Mutations in an antibody Fv modelled against a Rubinisphaera rhodanese-like protein

Target, a rhodanese-like protein from Rubinisphaera, or possibly one domain of it: MQTINRQQARELIDNEPDLAVVEVLNQEEYADFHLPRAEHVPYGDQFDQQIEQKFSDKTRPMLVYCKNTECPASDKAASRLDELGYRSVFDYEAGKVDWKEAGLPVER

Starting Fv: VH: QVQLQQSGPELVKPGASVKMSCKASGYTSTYYDIGWVKQRTGQGLEWIGEINLNTGKIYYNEKFKDKATLTADKSSNTAYMQLSSLTSEDSAVYFCARIDLLKRGPMDYWGQGTTVTVSS VL: DIELTQSPASLSASVGETVTITCRASGNIDDGLAWYQQKQGKSPQLLVYKASTLADGVPSRFSGSGSGTQYSLKINSLQPEDFGSYYCQHLAGAYGITFGGGTKLEIK

Predicted complex (target, then binder):
């Protein structure tokens, strides 16, 4: 997995239609707001099963994020995706608060 | 301006090892792997494995994991492949190629190939 | 593991003819297929990726099609420079890259 910044995350989301965008926070956080194209898979006991069910093609590029730089869930999720055999995993470490504060579009 | 420059031809004895290089330039390595491909004279293409120059992550074809060792030097943007315990079956052209992970794995740029000849 | 079965293994055709080469995957690969041309003594060159997207600089007489498990490369109005070998390729998750067996296209 590779850590990426906001500019890289924006370029991937805007330009890569095969990219899977995944928020790994709980349902309340996802429903509050999320990045464009984001699907919800919370990090926890069912993460492996849910991620493999939703994204069975492990060659598909994966962008994971959580709330901010203090949230460990995206780094843990990205590391777990590597272990599960996903070939191209990106951790947007600054998270969705950084995205929103930069004035970029969000979905609700 | 993407270039993959491979090291020159190798003439080696059976049982020896050989190490070849693939120097990458003209792009940022974040979204790409360097793959290695074997082609014997008049034969098809076989994927050996691949390495990400940014992360060092390696994938091997199971057939080659006891034959080939992939390494990288990130500071020089160079991938290396070592072949061990050489036999006549290892006589081939070996290509490196850039694998575009965002496009689901096409090899869009290829090195010129390194010819390995194992002489008895 | 995904296996790619390429047909025909060899093909003779005249300049100006249209030919079709096929690649069958042992399971659904969701358009994750590339095509390469290799001229005698040269490195392979990418023609098509994601089943139907032409790589930069490739003449429009080349086209890729297919879905699921069945894919084709079509070459309209063959030119002298089109003779050589053709390979299909897929990246199969953690199992890595698979090539088809190749098709040699020769002048009739």
């Amino acid at each position: 997995m590779q850590t990426i910044n906001r500019q890289q995350a924006r370029e991937l989301i805007d330009n890569e239609p095969d990219l899977a965008v995944v928020e790994v926070l709980n349902q309340e956080e996802y429903a509050d707001f999320h990045l464009p194209r984001a699907e919800h898979v919370p990090y926890g006991d069912q993460f492996d099963q849910q991620i493999e069910q939703k994204f069975s093609d492990k060659t598909r590029p994966m962008l994971v994020y959580c709330k901010n730089t203090e949230c460990p869930a995206s780094d843990k999720a990205a590391s777990r995706l590597d272990e599960l055999g996903y070939r191209s995993v990106f951790d947007y470490e600054a998270g969705k608060v950084d995205w929103k504060e930069a004035g970029l579009p969000v979905e609700r | 301006q993407v270039q993959l420059q491979q090291s020159g031809p190798e003439l080696v004895k059976p049982g020896a090892s050989v190490k070849m290089s693939c120097k990458a330039s003209g792009y940022t390595s974040t979204y790409y792997d360097i793959g290695w491909v074997k082609q014997r004279t008049g034969q098809g293409l076989e994927w050996i494995g691949e390495i990400n120059l940014n992360t060092g992550k390696i994938y091997y074809n199971e057939k080659f994991k006891d034959k080939a060792t992939l390494t990288a030097d990130k500071s020089s943007n160079t991938a290396y492949m070592q072949l061990s315990s050489l036999t006549s079956e290892d006589s081939a052209v070996y290509f490196c190629a850039r694998i575009d992970l965002l496009k689901r794995g096409p090899m869009d740029y290829w090195g010129q190939g390194t010819t390995v000849t194992v002489s008895s | 593991d995904i296996e790619l079965t390429q047909s025909p293994a060899s093909l003779s055709a005249s300049v100006g003819e249209t030919v079709t080469i096929t690649c069958r995957a042992s399971g659904n690969i969701d358009d994750g297929l590339a095509w390469y041309q290799q001229k005698q003594g040269k490195s392979p060159q990418l023609l098509v990726y994601k089943a139907s997207t032409l790589a930069d600089g490739v003449p429009s007489r080349f086209s890729g099609s297919g879905s699921g498990t069945q894919y084709s490369l079509k070459i309209n109005s063959l030119q002298p420079e089109d003779f050589g070998s053709y390979y299909c390729q897929h990246l199969a998750g953690a199992y890595g890259i698979t090539f088809g067996g190749g098709t040699k296209l020769e002048i009739k």

The site combined target strand residues Gln2, Ser88 and Phe90, helical Leu12, and loops bearing Glu16, Asp18, Asp57, Thr59, Pro61 and Arg87. At the start, VH Tyr31 and VH Leu102 covered its hydrophobic part. VH Lys103, VH Arg104 and VL Lys50 paired with its acidic residues, while VH Glu50 and VH Tyr59 met Arg87.

All complexes here were modelled, and every binding outcome is a prediction drawn from them, with nothing measured. Numbering is sequential along each chain. Antibody residues carry VH or VL, and the rest belong to the target. Each mutant was made from, and compared with, the best design so far, called the working design.

With VH Glu50Asp + VL Ala94Leu, predicted binding improved over the start. The shorter acid in CDR-H2 kept the salt bridge to Arg87. In CDR-L3, the alanine had only grazed Arg87, whereas the leucine lay against Gly85. This comparison could not divide the credit, and both mutations entered the working design.

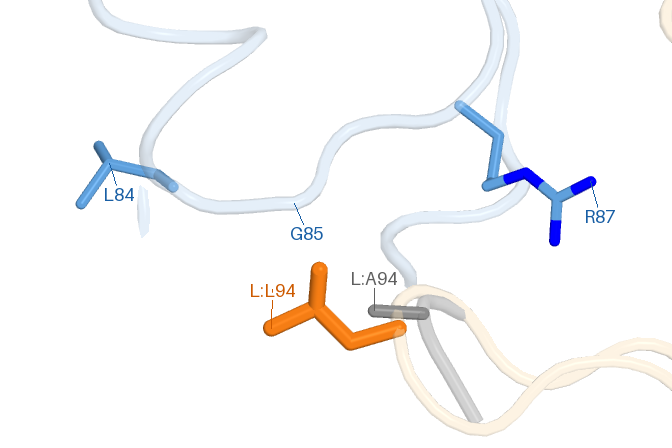
VL Ala94Leu near target Leu84, Gly85 and Arg87, with the old side chain in gray, the new one in orange and target residues in blue. These views use one predicted model apiece and draw its polar contacts as dashes; a bond that most other predictions lack is treated as absent in the text.

The interface of VH Leu102Ala was predicted to be worse. This CDR-H3 leucine had packed against Leu12, Glu16, Pro61 and Phe90, but alanine scarcely reached the first three and missed Phe90. VH Leu101 gained a backbone hydrogen bond to Ser88, while contacts with Gln2, Thr59 and Arg87 were lost elsewhere. A methyl group was probably too small to fill this largely hydrophobic patch, and the leucine stayed.

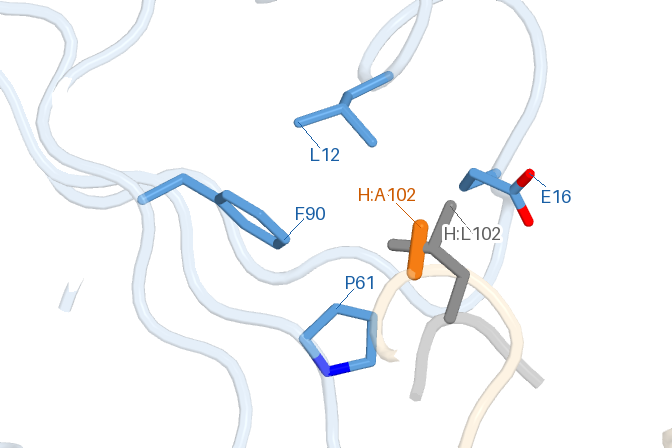
VH Leu102Ala with target Leu12, Glu16, Pro61 and Phe90.

With VL Leu94Ala, predicted binding went up. The restored alanine gave up the packing on Gly85 and only brushed Gly85 and Arg87, so the leucine's extra contact had apparently been no asset. This mutant became the working design. It differed from the start only by VH Glu50Asp, which isolated that mutation as favorable, perhaps because the shorter acid suited the distance to Arg87.

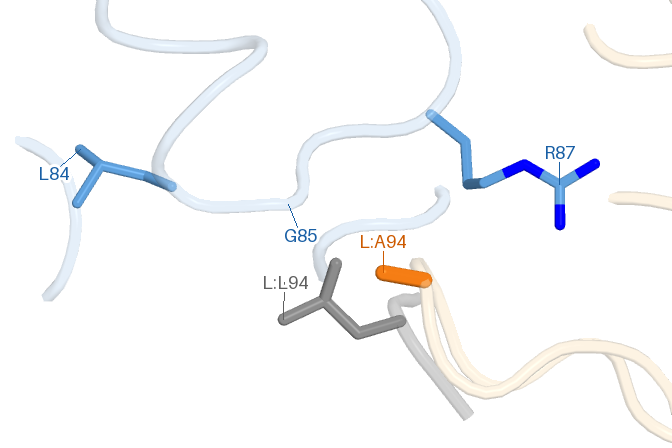
VL Leu94Ala near target Leu84, Gly85 and Arg87.

The model estimated that VH Thr30Ser + VH Asn52Glu diminished binding. Serine kept the CDR-H1 backbone hydrogen bond to Gln2, while VH position 52 traded a faint contact with Gln2 for an equally faint one with Arg87. VH Leu101 came against Arg87, but VH Asn54 lost its hydrogen bond to Gln2 and VH Thr55 its packing there. Loosening around Gln2 may explain the result, though neither mutation could be singled out. Both were dropped.

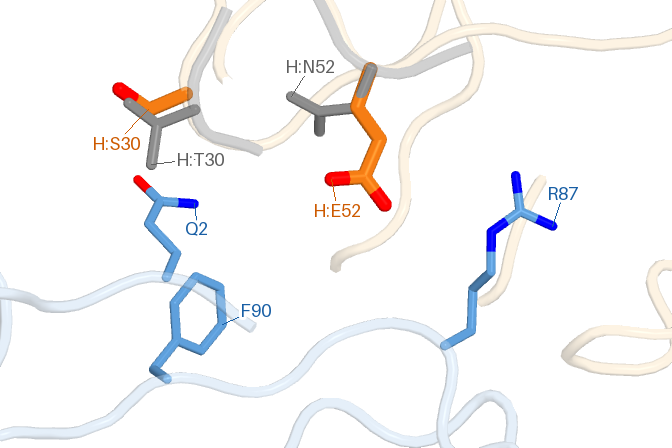
VH Thr30Ser + VH Asn52Glu with target Gln2, Arg87 and Phe90.

In the VH Tyr59Arg + VL Lys50Ile mutant, the predicted hold on the target was weaker. The CDR-H2 arginine still lay against Arg87, as tyrosine had, but now set one positive charge beside another. The CDR-L2 isoleucine lost the salt bridge to Asp18 and found no lasting contact. Among other shifts, VH Arg104 approached the like-charged Arg60 and VH Leu102 left Pro61. Either mutation could have spoiled the charge matching, and neither was kept.

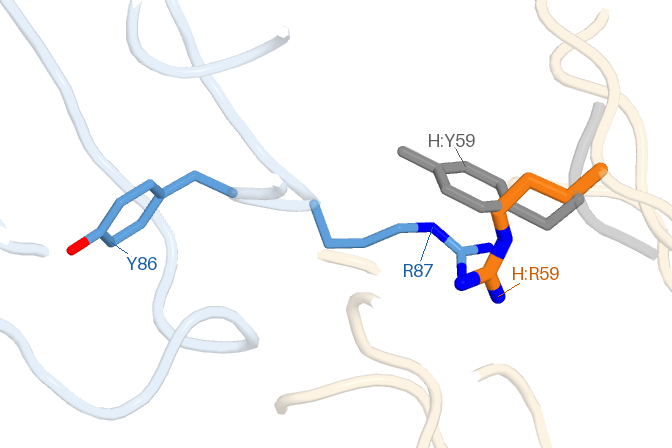
VH Tyr59Arg beside target Tyr86 and Arg87.

For VL Ala92Ser, predicted binding improved on the working design. Both side chains made only marginal contact with Thr59, and neighboring VL Gly93 lost its backbone hydrogen bond to Arg87. The contacts did not explain the gain, although a small polar residue may have suited CDR-L3 itself. The serine joined VH Asp50 in the working design.

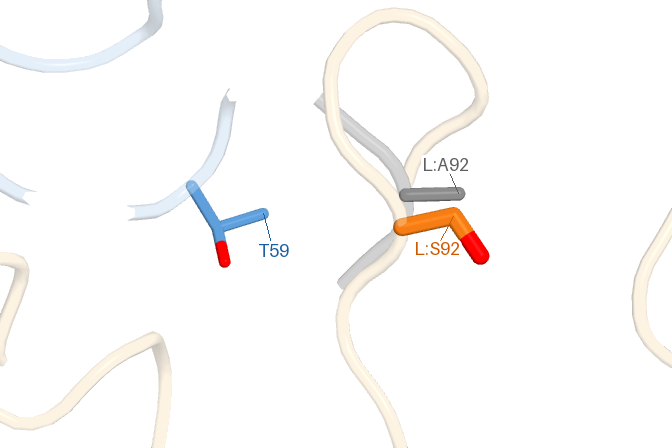
VL Ala92Ser near target Thr59.

The modelled interface of VH Tyr59Phe was far worse. The ring still packed against Arg87, while elsewhere VH Lys57 gained a salt bridge to Asp82 and VH Arg104 stopped packing on Asp18. The tyrosine hydroxyl may have suited the polar surroundings of Arg87, but no lost hydrogen bond was seen to account for so large a drop. Tyrosine was retained.

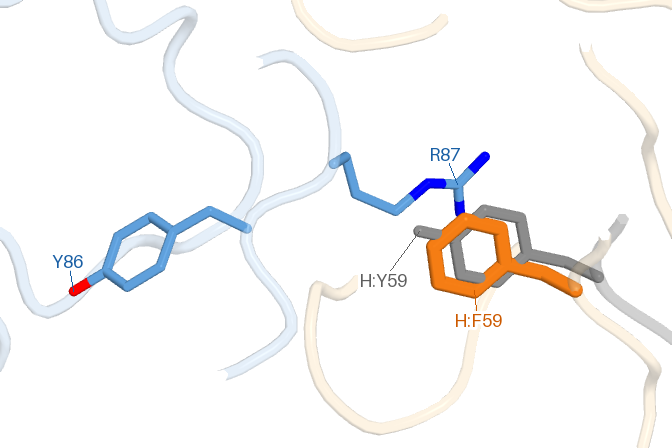
VH Tyr59Phe beside target Tyr86 and Arg87.

With VH Tyr59Phe + VL Gly93Thr, predicted binding went down sharply. Phenylalanine again lay on Arg87, and the bridge from VH Lys57 to Asp82 reappeared. In CDR-L3, glycine had just skimmed Thr59, whereas threonine packed against Lys58. That contact did not rescue the phenylalanine, but the threonine's own effect could not be read from this pair. Neither was carried forward.

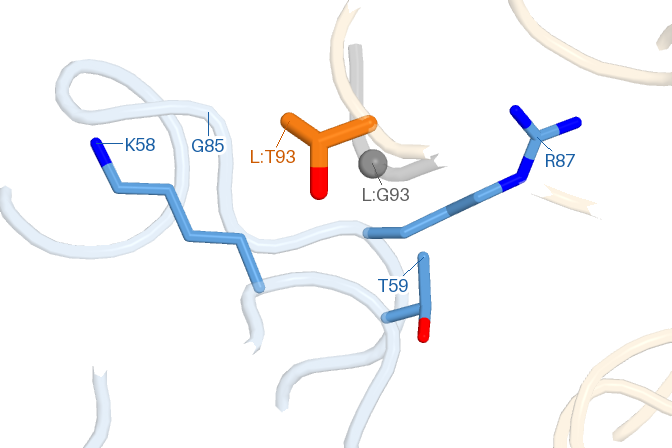
VL Gly93Thr with target Lys58, Thr59, Gly85 and Arg87.

The model estimated that VL Lys50Arg greatly diminished binding. Arginine formed a salt bridge to Asp18 just as lysine had, so the contacts left the loss unexplained. The broader guanidinium group may have fitted poorly at an aspartate that VH Arg104 also engaged. Lysine remained.

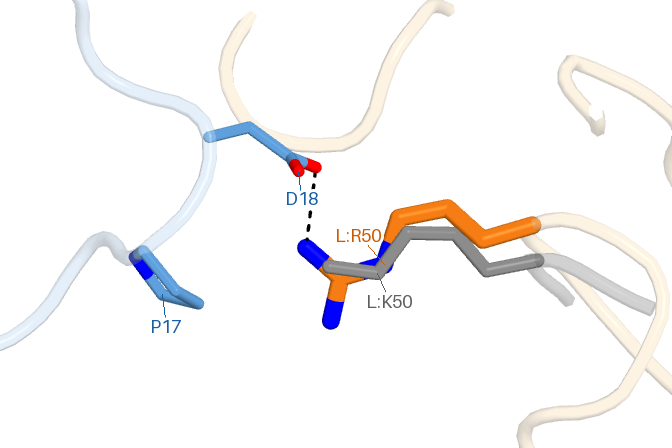
VL Lys50Arg near target Pro17 and Asp18.

In the VH Tyr31Phe mutant, the predicted hold on the target was much weaker. The CDR-H1 ring still covered Leu12 and Phe90. In CDR-H3, VH Leu101 gained a backbone hydrogen bond to Ser88, but VH Leu102 lost its packing on Pro61 and VH Arg104 its packing on Asp18. Removing the hydroxyl may have changed how the Fv sat, even though the ring's own partners were hydrophobic. The mutation was discarded.

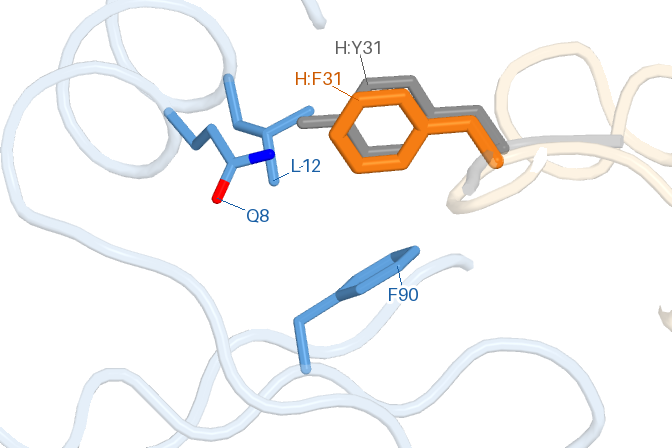
VH Tyr31Phe with target Gln8, Leu12 and Phe90.

For VL Gly93Thr alone, predicted binding deteriorated greatly. In place of glycine's slight contact with Thr59, threonine packed on Lys58 and hydrogen bonded to its backbone. The added contacts thus came with no net benefit. Glycine allows backbone angles that a branched residue resists, and CDR-L3 may have depended on that freedom. Glycine was kept.

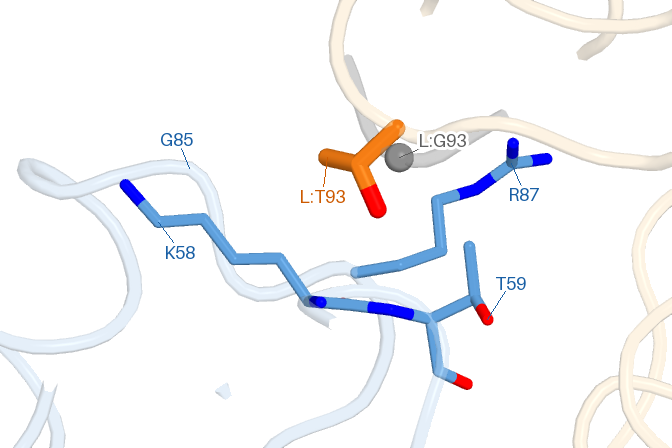
VL Gly93Thr with target Lys58, Thr59, Gly85 and Arg87.

The interface of VH Tyr31Phe + VL Gly93Ser was predicted to be far worse. Phenylalanine reached Gln8 as well as Leu12 and Phe90, serine lay against Lys58 instead of skimming Thr59, and VH Arg104 again lost its packing on Asp18. Since VH Tyr31Phe had been costly alone, the serine's share remained unknown. The pair was set aside.

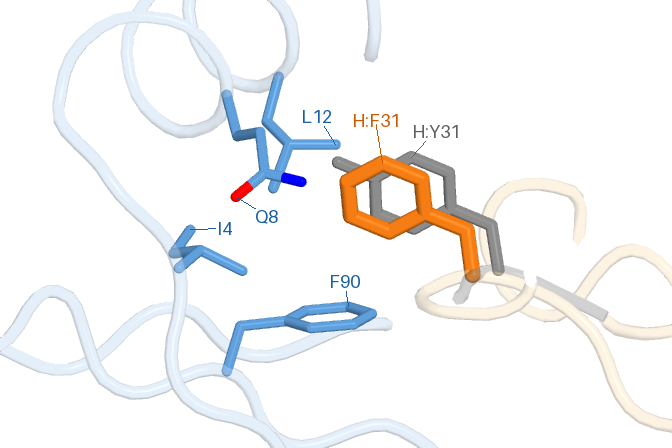
VH Tyr31Phe with target Ile4, Gln8, Leu12 and Phe90.

With VH Thr30Glu + VH Asn54Asp, predicted binding fell steeply. Glutamate preserved the backbone hydrogen bond to Gln2, which needs no particular side chain. The CDR-H2 asparagine had both packed on Gln2 and hydrogen bonded to it, but aspartate made no stable contact. Losing the amide, which can donate a hydrogen bond, was a plausible cause, as was adding acids near a neutral partner. The mutations were not separated, and both were dropped.

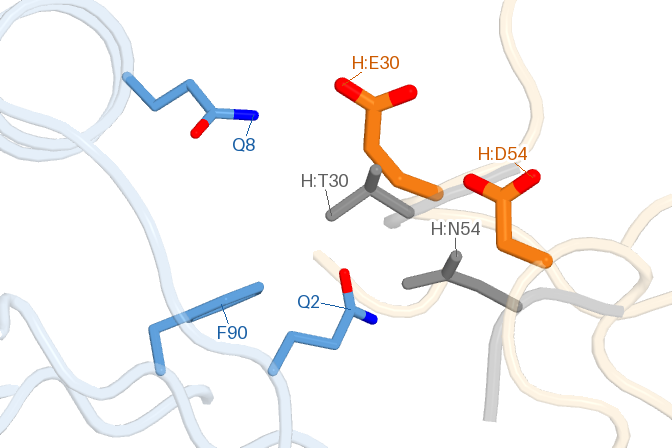
VH Thr30Glu + VH Asn54Asp with target Gln2, Gln8 and Phe90.

The model estimated that VH Lys103Arg reduced binding. The salt bridge from CDR-H3 to Glu16 survived, but VL Leu91 no longer packed on Arg87. The bulkier cation may have shifted the neighboring loops, so that conserving the charge was not enough. Lysine stayed.

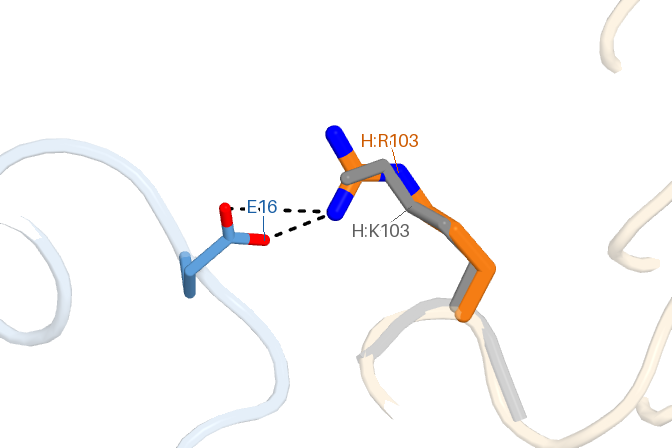
VH Lys103Arg with target Glu16.

In the VL Leu91Ile mutant, the predicted hold was much weaker. Both isomers packed from CDR-L3 against Thr59 and Arg87. VL Gly93 regained its backbone hydrogen bond to Arg87 and VL Ala94 came against Gly85, while VH Arg104 lost its packing on Asp18. Branching closer to the backbone may have repositioned the loop unfavorably despite the new contacts. Leucine was retained.

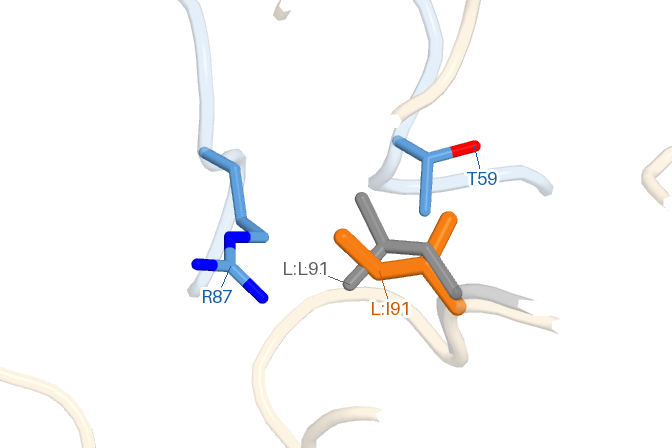
VL Leu91Ile with target Thr59 and Arg87.

For VH Arg104Gly, predicted binding deteriorated severely. This CDR-H3 arginine had formed salt bridges to Asp18 and Asp57 and packed against Asp18 and Thr59. Glycine kept none of this, and the return of the VL Gly93 hydrogen bond to Arg87 did not compensate. A long cation probably suited the site because it could span both acidic loops. Arginine was kept.

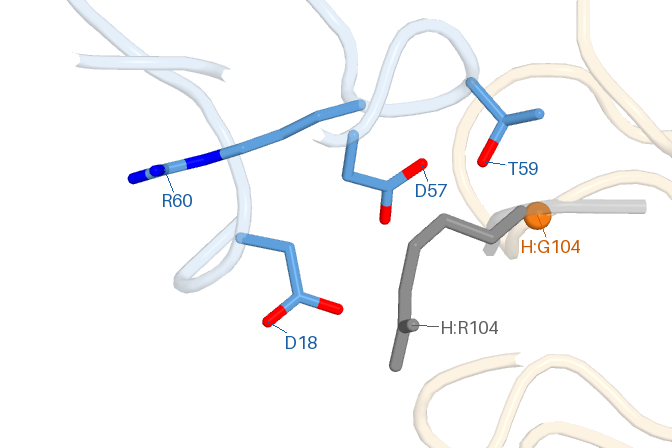
VH Arg104Gly with target Asp18, Asp57, Thr59 and Arg60.

The best design overall carried VH Glu50Asp + VL Ala92Ser. It was predicted to bind far better than the start, and its interface was modelled with confidence.

Final Fv: VH: QVQLQQSGPELVKPGASVKMSCKASGYTSTYYDIGWVKQRTGQGLEWIGDINLNTGKIYYNEKFKDKATLTADKSSNTAYMQLSSLTSEDSAVYFCARIDLLKRGPMDYWGQGTTVTVSS VL: DIELTQSPASLSASVGETVTITCRASGNIDDGLAWYQQKQGKSPQLLVYKASTLADGVPSRFSGSGSGTQYSLKINSLQPEDFGSYYCQHLSGAYGITFGGGTKLEIK

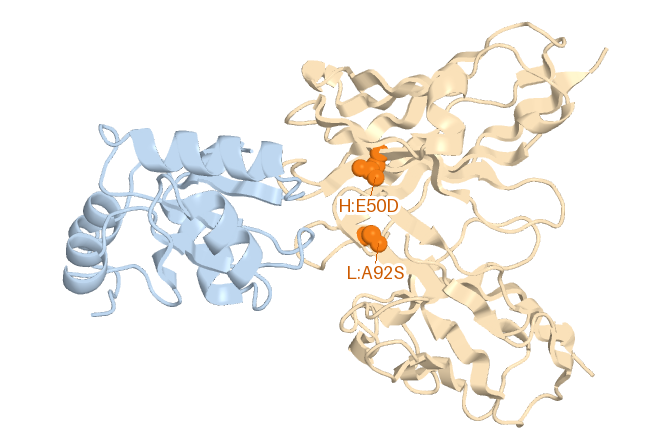
The final complex, with the target in pale blue, the Fv in pale orange and side chains that differ from the start as orange spheres.

The predictions favored a hydrophobic center with closely matched charges around it. The Leu12 and Phe90 patch was best served by leucine at VH 102, which also reached Pro61, and tyrosine at VH 31. The acidic residues called for lysine at VH 103 against Glu16, lysine at VL 50 against Asp18, and arginine at VH 104 across Asp18 and Asp57. Arg87 was held by salt bridges from VH Asp33 and VH Asp50, with VH Tyr59 and VL Leu91 packed against it. Gln2 was met by the backbone of VH Thr30 and the neutral side chains of VH Asn54 and VH Thr55, although these were never varied singly. In CDR-L3, small residues were preferred: VL Ser92, VL Gly93 and VL Ala94.

The predictions argued against trimming VH Leu102 or VH Arg104, adding bulk at VL 93 or VL 94 and, less certainly, placing a cation beside Arg87 or acids near Gln2. They also disfavored seemingly conservative swaps at the contact positions tested, namely tyrosine to phenylalanine, lysine to arginine and leucine to isoleucine, even when the residue kept its target partners.